# Mutating a nanobody against a DUF2470 domain-containing protein

The target is a DUF2470 domain-containing protein from Microbacteriaceae.

Target sequence: MSHRFDDAARAGVLGHMNGDHAEDNLLITRAHAPSDVEPADIVGAVMTDLDGDTGTWVATLVGGREVEVFVAWPGAPISERPHLRREIVALYDESCRRLGIEPRPHD

Starting nanobody, numbered sequentially rather than by an antibody scheme: EVQLVESGGGLVQPGGSLTLSCAASGSISDMFYLAWYRQAPGKKRELVAGIFKNGYILYMDSVKGRFTISRDNAKNSVYLQMNSLRAEDTAVYYCAALRTGRGASIYWGQGTLVTVSS

This is the structural model for those sequences.
């Protein structure tokens, strides 16, 4: 059973990722695209959910089709609120490496 | 390109109510995420409430039960009903919209100031 975070933790992460870091959603979904989806065909993404094992995004493909992308946290499973930021940063950095992109510095 | 224009901010007493409105220059029916954020002086911009295309709604913990986000696709508008206002709700409130499928851009309004005087 995957750990369920409370609404405040979920709203904090989803708000952060869909606000000031909306472009990270695209990078993450391209780096972890389902095997039947070409990464370059993903033209947008929004983060919709998370738990102790995975983050969930909806990716939009060229032509408008939408697919769910489930991505395991690099350090899954997690059950503590501070671990969410750690895993988001780690996932972003890993996604940049897979795509050959220089990651931005983290604060 | 979508432009967002907020209105409805102002000065209000603690315990009072305001309705914020956000008018979009185009259709919001295909926006995947619509939200209100706020920024108090010296603080980072933070999510207040968000609504996804499928109707799922998020609230920050401190506003849950007091604020209500809603959308009217026919009017291309997003609303934030704010009740039981407190001094800590004082901030500039921003409307945001995220469209996927066209370069994954988030659009921000100019902001509307809400001041809750003690």
């Amino acid at each position: 059973m995957s750990h369920r975070f409370d609404d405040a933790a979920r709203a904090g992460v989803l708000g952060h990722m869909n606000g000031d870091h909306a472009e990270d959603n695209l990078l993450i979904t391209r780096a972890h695209a389902p095997s039947d989806v070409e990464p370059a065909d993903i033209v947008g993404a929004v983060m919709t959910d998370l738990d102790g094992d995975t983050g969930t995004w909806v990716a939009t493909l060229v032509g408008g089709r939408e697919v769910e992308v489930f991505v395991a946290w690099p350090g899954a499973p997690i059950s503590e609120r501070p671990h969410l930021r750690r895993e988001i940063v780690a996932l972003y950095d890993e996604s940049c490496r897979r795509l050959g992109i220089e990651p931005r510095p983290h604060d | 390109e979508v432009q967002l224009v907020e209105s409805g901010g102002g000065l209000v007493q603690p315990g009072g109510s305001l309705t914020l409105s956000c008018a979009a220059s185009g259709s919001i029916s295909d926006m995947f995420y619509l939200a209100w954020y706020r920024q108090a002086p010296g603080k980072k911009r933070e999510l207040v409430a968000g609504i996804f295309k499928n109707g799922y709604i998020l609230y920050m913990d401190s506003v849950k039960g007091r604020f209500t986000i809603s959308r009217d696709n026919a009017k291309n508008s997003v609303y934030l009903q704010m009740n039981s206002l407190r001094a800590e709700d004082t901030a500039v409130y921003y409307c945001a919209a995220l469209r996927t499928g066209r370069g994954a851009s988030i659009y921000w309004g100019q902001g509307t100031l809400v001041t809750v005087s003690s």

All structures and effects on binding described here are computed predictions, not laboratory measurements.

## Step 1: R102G

R102, in the nanobody's CDR3 loop, only grazes the target's V43. What happens when glycine removes its side chain?

The mutation is predicted to strengthen binding, and this variant becomes the current lead. G102 is just as marginal a contact, but the binder's I106 now rests against target A22. Shedding a long, charged side chain may let the loop settle more comfortably.

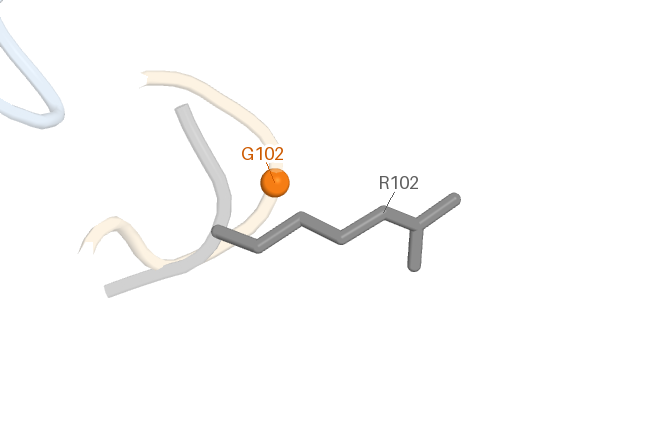
R102G, with the old side chain in gray and the new residue in orange; target residues, blue in other close-ups, are too distant to draw. The close-ups each come from a single predicted structure, whose polar contacts are dashed; only those that persist from model to model count as bonds in the text.

## Step 2: S105D

Further along CDR3, S105 has no lasting contact with the target. Does a negative charge here make a difference?

The ranking is essentially unchanged, so serine stays. D105 brushes the target's E23, probably too lightly for their like charges to matter.

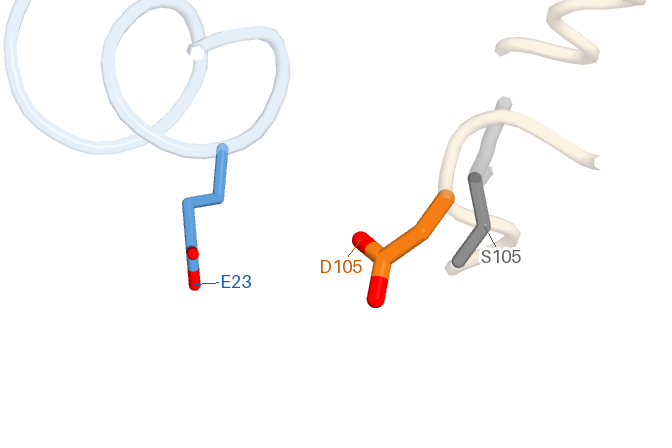
S105D beside target E23.

## Step 3: I106L

The binder's I106, also in CDR3, lies against G19 and A22 in a helical part of the target. How does its isomer leucine compare?

It ranks lower and is set aside. L106 touches target N18 and G19 instead, while the binder's T100 loses its contact with A45 and its hydrogen bond to T60. Moving one branch point seems enough to disturb another part of the loop.

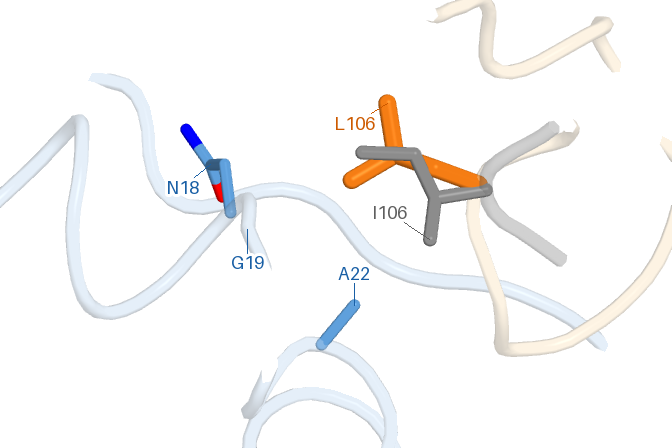
I106L with target N18, G19 and A22.

## Step 4: G101S

G101 in CDR3 skims the target's V43 and T60. What does a small polar side chain do here?

The modelled interface improves, and G101S joins R102G in the current lead. Serine itself still only skims those residues, but the binder's G103 gains a backbone-to-backbone hydrogen bond with V43. Being less flexible than glycine, serine may favor a loop shape that pairs with this target strand.

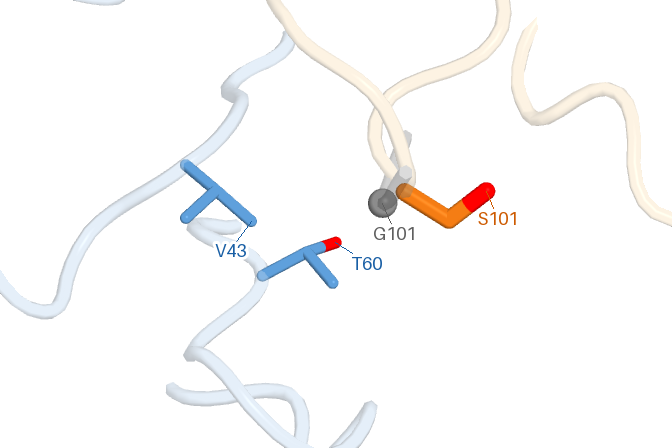
G101S near target V43 and T60.

## Step 5: T100H

T100 in CDR3 sits against target G44, A45 and V46, pairs its backbone with that of G44, and hydrogen-bonds to T60. How does histidine fare in its place?

Predicted binding weakens sharply, and the lead keeps threonine. The variant has no reliable placement on the target, so its contacts cannot be read. The ring may be too large for a site so close to the strand.

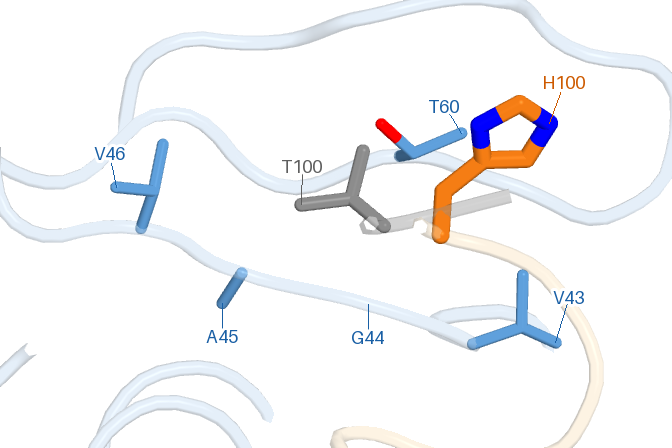
T100H with target V43, G44, A45, V46 and T60.

## Step 6: Y56R

In CDR2, Y56 forms a hydrogen bond with the target's R10. What follows from swapping it for arginine?

The variant ranks far below the lead and is dropped. No dependable binding pose emerges. A plausible cause is that a hydrogen-bond partner for R10 has become a positive charge that repels it.

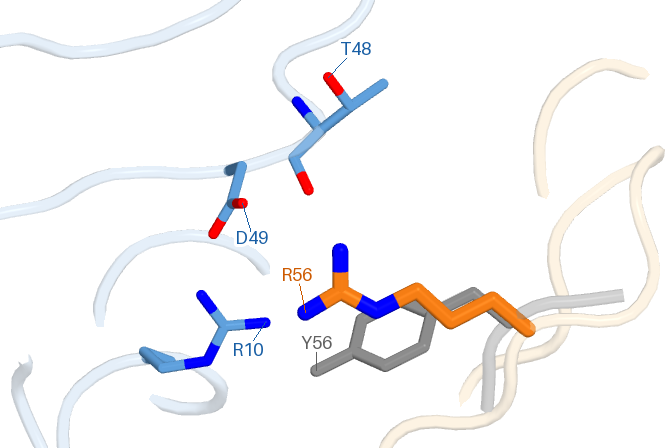
Y56R laid onto the earlier design's pose, with target R10, T48 and D49.

## Step 7: I106R

The lead's I106 still meets target G19 and A22. What if this side chain is long and charged?

The modelled interface deteriorates, so isoleucine remains. R106 hydrogen-bonds to the backbone of target G19 and D20, but the bond between binder G103 and target V43 disappears. As with leucine, new local contacts appear to come at the expense of the loop's hold on the strand.

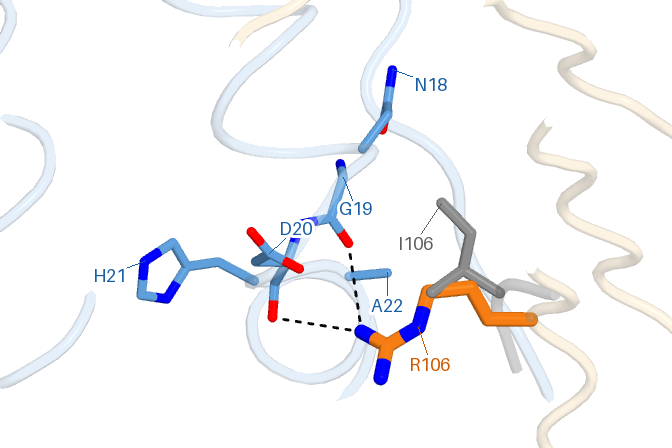
I106R with target N18, G19, D20, H21 and A22.

## Step 8: F52Q

The ring of F52 in CDR2 covers V46 and T48 on a target strand. How does polar glutamine do there?

This mutation is predicted to weaken binding greatly and is not kept. The nanobody can no longer be positioned with confidence. Glutamine probably cannot replace the broad nonpolar surface that phenylalanine offers the methyl groups of valine and threonine.

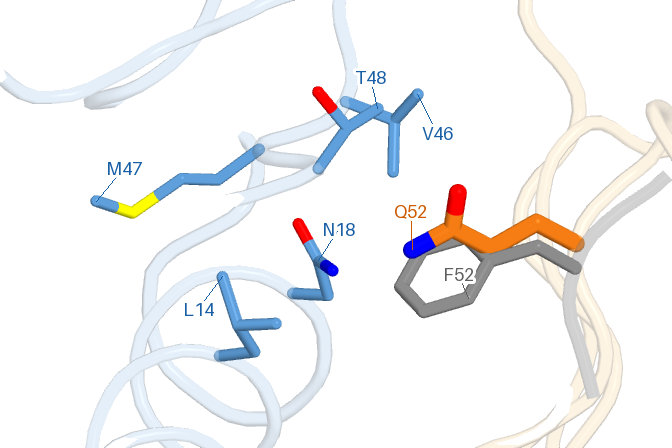
F52Q with target L14, N18, V46, M47 and T48.

## Step 9: G103W

G103 in CDR3 holds target V43 through a backbone hydrogen bond. What happens when the smallest residue becomes the largest?

The design ranks much lower, and glycine stays. W103 loses the hydrogen bond and makes only glancing contact with V43. The loop may need glycine's compactness or backbone freedom to reach the strand.

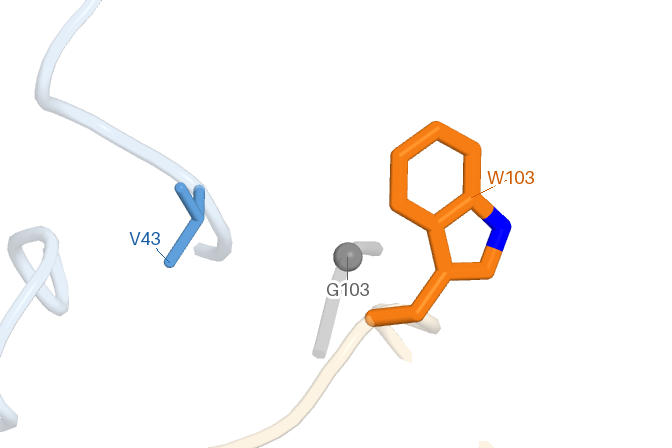
G103W next to target V43.

## Step 10: Y33R

Y33 in CDR1 leans on N18 in a target helix. What is the effect of arginine here?

Binding is predicted to be far weaker, leaving the lead unchanged. With no trustworthy pose to inspect, the reason is tentative: the site may prefer an aromatic ring and offer little to balance a positive charge.

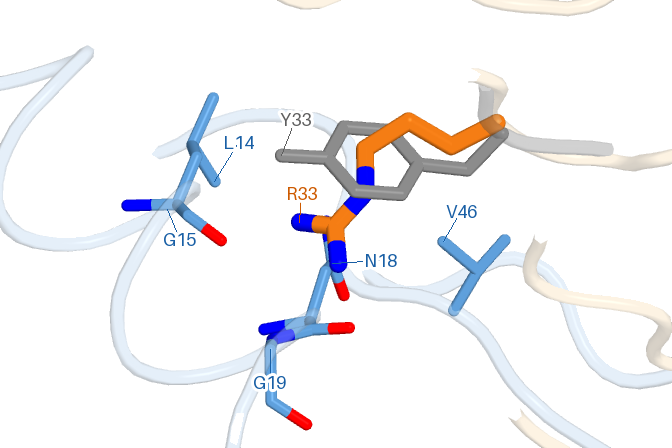
Y33R laid onto the earlier design's pose, with target L14, G15, N18, G19 and V46.

## Step 11: F32S

The neighboring CDR1 residue, F32, contacts the target's V46, V58 and E66. What comes of trading its ring for serine?

The modelled interface improves greatly, and F32S enters the current lead alongside G101S and R102G. S32 touches only V46, and the binder's I106 loses its contact with A22, so the contacts do not explain the gain. Perhaps the ring crowds the strands or sits poorly beside charged E66.

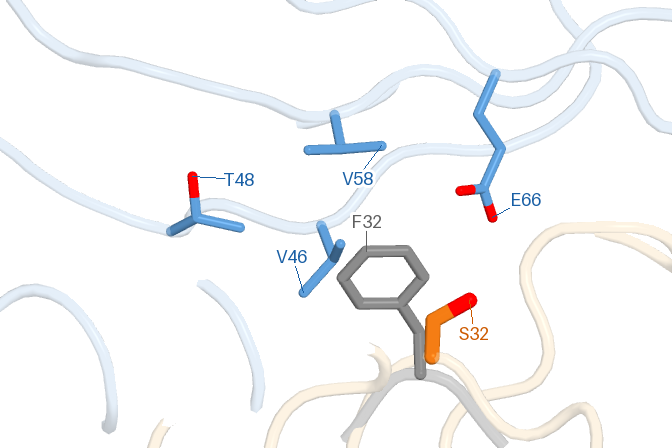
F32S with target V46, T48, V58 and E66.

## Step 12: K53R

K53 in CDR2 makes a salt bridge with target E66. Does it matter which positive residue supplies the charge?

The two versions rank about equally, and lysine is retained. R53 forms the same salt bridge, suggesting that charge counts for more here than side-chain shape.

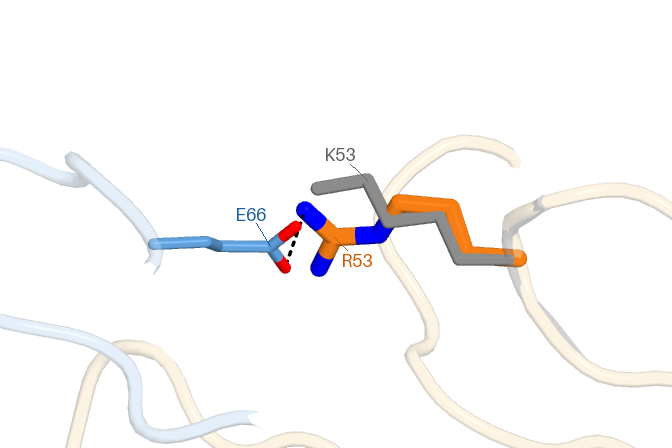
K53R and target E66.

## Step 13: T100I

In the current lead, T100 lies along target G44 and A45, with hydrogen bonds to the G44 backbone and to T60. What about isoleucine, similarly branched but nonpolar?

Predicted binding weakens, so the mutation is left behind. I100 touches target V43, G44, A45 and T60 but makes neither hydrogen bond, and the binder's S32 loses contact with V46. Wider packing apparently does not make up for threonine's polar fit.

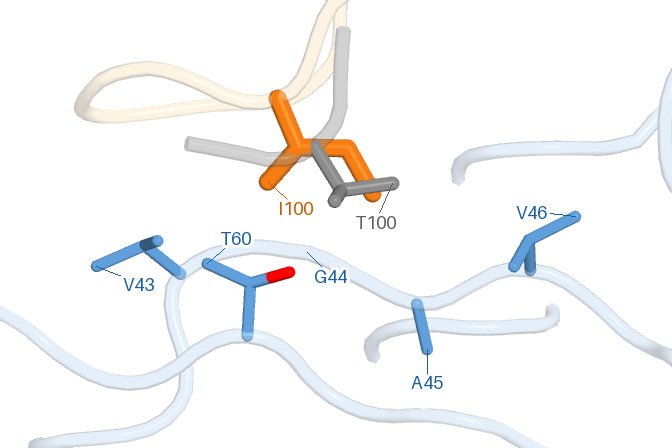
T100I with target V43, G44, A45, V46 and T60.

## Step 14: T100E

The binder's T100 therefore keeps its contacts with target G44, A45 and T60. How does glutamate, a charged hydrogen-bond acceptor, compare?

It ranks far lower and is discarded. The prediction settles on no convincing pose. Taken with histidine and isoleucine, this suggests that the site prefers a residue that is small, uncharged and able to hydrogen-bond.

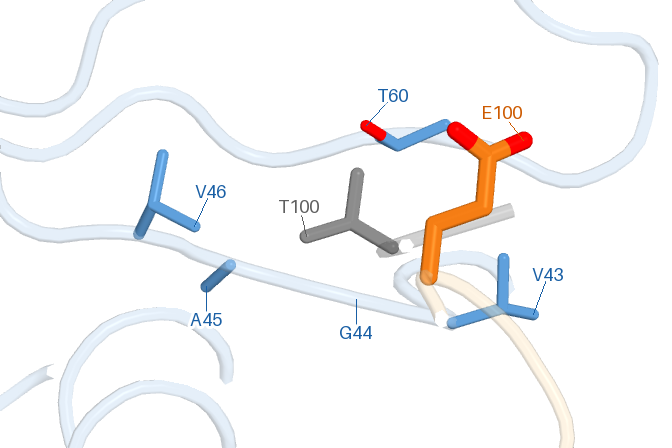
T100E with target V43, G44, A45, V46 and T60.

## Step 15: L58W

L58 in CDR2 nestles against A11 and L14 on a target helix. What does a larger hydrophobic side chain do?

The modelled interface deteriorates badly, and leucine stays. W58 reaches target R10 as well as A11 and L14, but the nanobody shifts. Binder K53 and K64 lose their salt bridges to E66 and D7, and S32 parts from V46. The bulky ring likely fits only by displacing the rest of the binder.

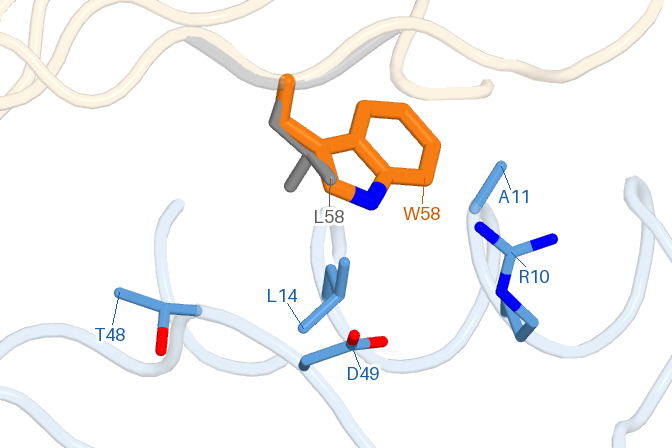
L58W, with the old binder laid onto the new pose, beside target R10, A11, L14, T48 and D49.

## Step 16: S105K

S105 in CDR3 still has no consistent partner on the target. What does a positive charge change?

Predicted binding holds roughly level, and the lead stands. K105 finds no steady contact either. Since both charges are tolerated, this side chain probably faces mostly solvent.

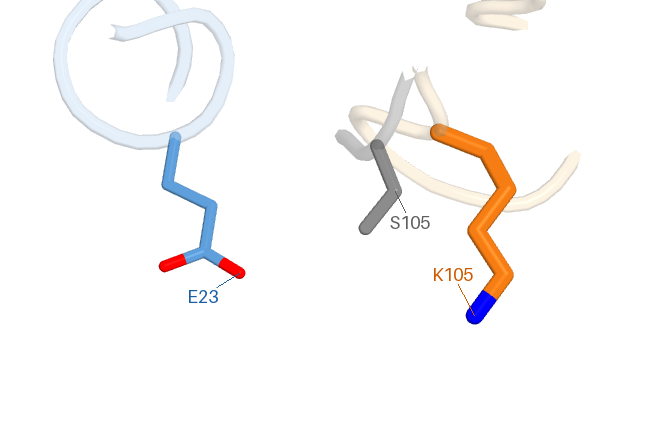
S105K with target E23.

## Step 17: G102S

The binder's G102, introduced in step 1, now makes no stable target contact. How does serine behave in that spot?

The ranking hardly moves, so glycine is kept. S102 also stays clear of the target. Binder T100 picks up contact with V46 and S105 hydrogen-bonds to E23, without a clear benefit. Position 102 may simply suit a small residue.

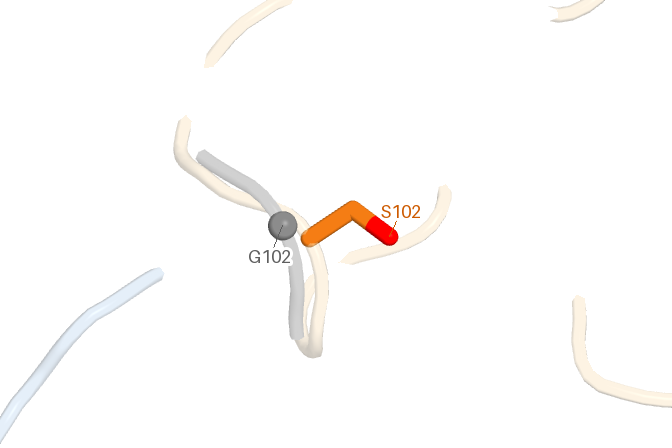
G102S, with no target residue near enough to draw.

## Step 18: Y33M

Y33 in CDR1 continues to rest on target N18. What happens with flexible, uncharged methionine?

The variant ranks lower and is not carried forward, though the drop is milder than with arginine. M33 still touches N18, so the contacts alone give no explanation. A flat, rigid ring may cover the asparagine better than either flexible chain.

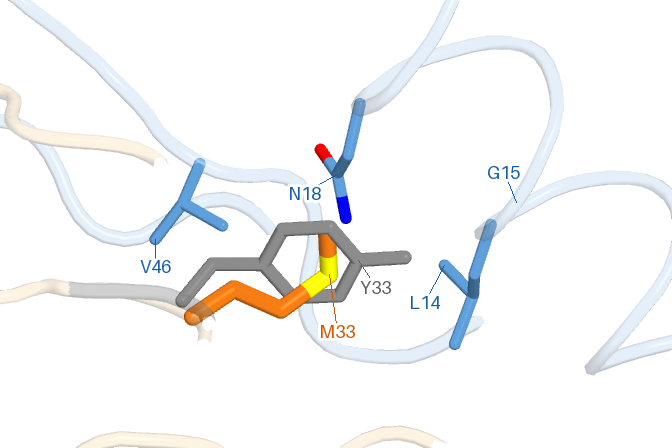
Y33M with target L14, G15, N18 and V46.

## Step 19: A104M

A104 in CDR3 sits against A22 and E23 on a target helix. What does methionine's longer reach bring?

The modelled interface is about as good as before, and alanine remains. M104 touches target A22, L26, G44 and A45 and forms a backbone hydrogen bond with V43, while giving up E23. The cost of ordering a flexible side chain may offset the added contact.

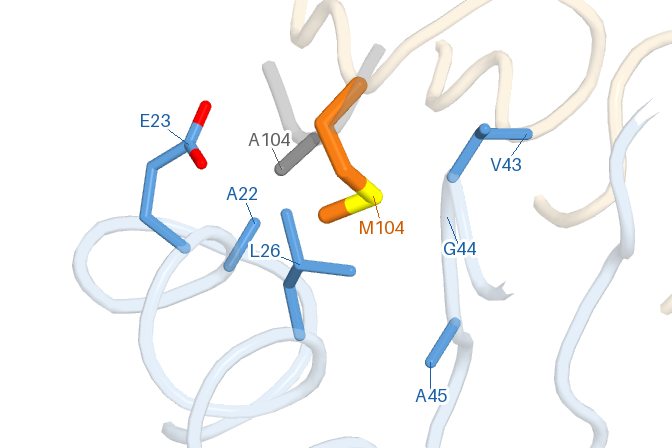
A104M with target A22, E23, L26, V43, G44 and A45.

## The design with F32S, G101S and R102G

The best design in the series carries F32S, G101S and R102G. It ranks far higher than the start, and its interface is predicted with confidence.

Final sequence: EVQLVESGGGLVQPGGSLTLSCAASGSISDMSYLAWYRQAPGKKRELVAGIFKNGYILYMDSVKGRFTISRDNAKNSVYLQMNSLRAEDTAVYYCAALRTSGGASIYWGQGTLVTVSS

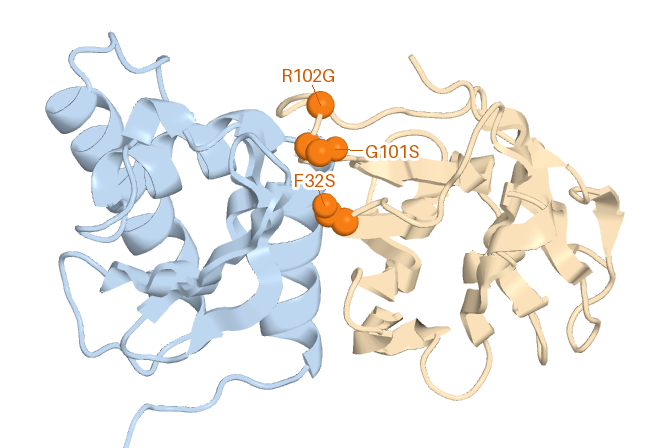
The whole final complex, with the target in pale blue, the binder in pale orange and the side chains that differ from the start as orange spheres.

## What this target wants from a binder

Along the target's strands, the predictions favor threonine at binder position 100, hydrogen-bonded to G44 and T60, and a nonpolar ring at 52 over V46 and T48. Either lysine or arginine at 53 can pair with E66. At 32, small serine is much preferred to phenylalanine.

Against the helices, they favor tyrosine at binder position 33 on N18, tyrosine at 56 bonded to R10, leucine at 58 on A11 and L14, and isoleucine at 106. The framework also contributes: Y37, L47 and W108 cover the patch formed by target A11, G15 and G19, D61 touches A8, and K64 pairs with D7. These framework positions, like L98 of CDR3 on V46, are never varied, so their preferences are untested.

In CDR3, the predictions favor small residues, with serine at 101, glycine or serine at 102 and glycine at 103, probably for the loop shape they allow. Positions 104 and 105 accept the substitutions tried without clear gain.

The changes to avoid are extra bulk at binder positions 58, 100 and 103, arginine at 33 or 56, and glutamine in place of the ring at 52. Touching more of the target is a poor guide by itself: several larger side chains add contacts yet rank no higher, while the largest predicted gain comes from making a side chain smaller.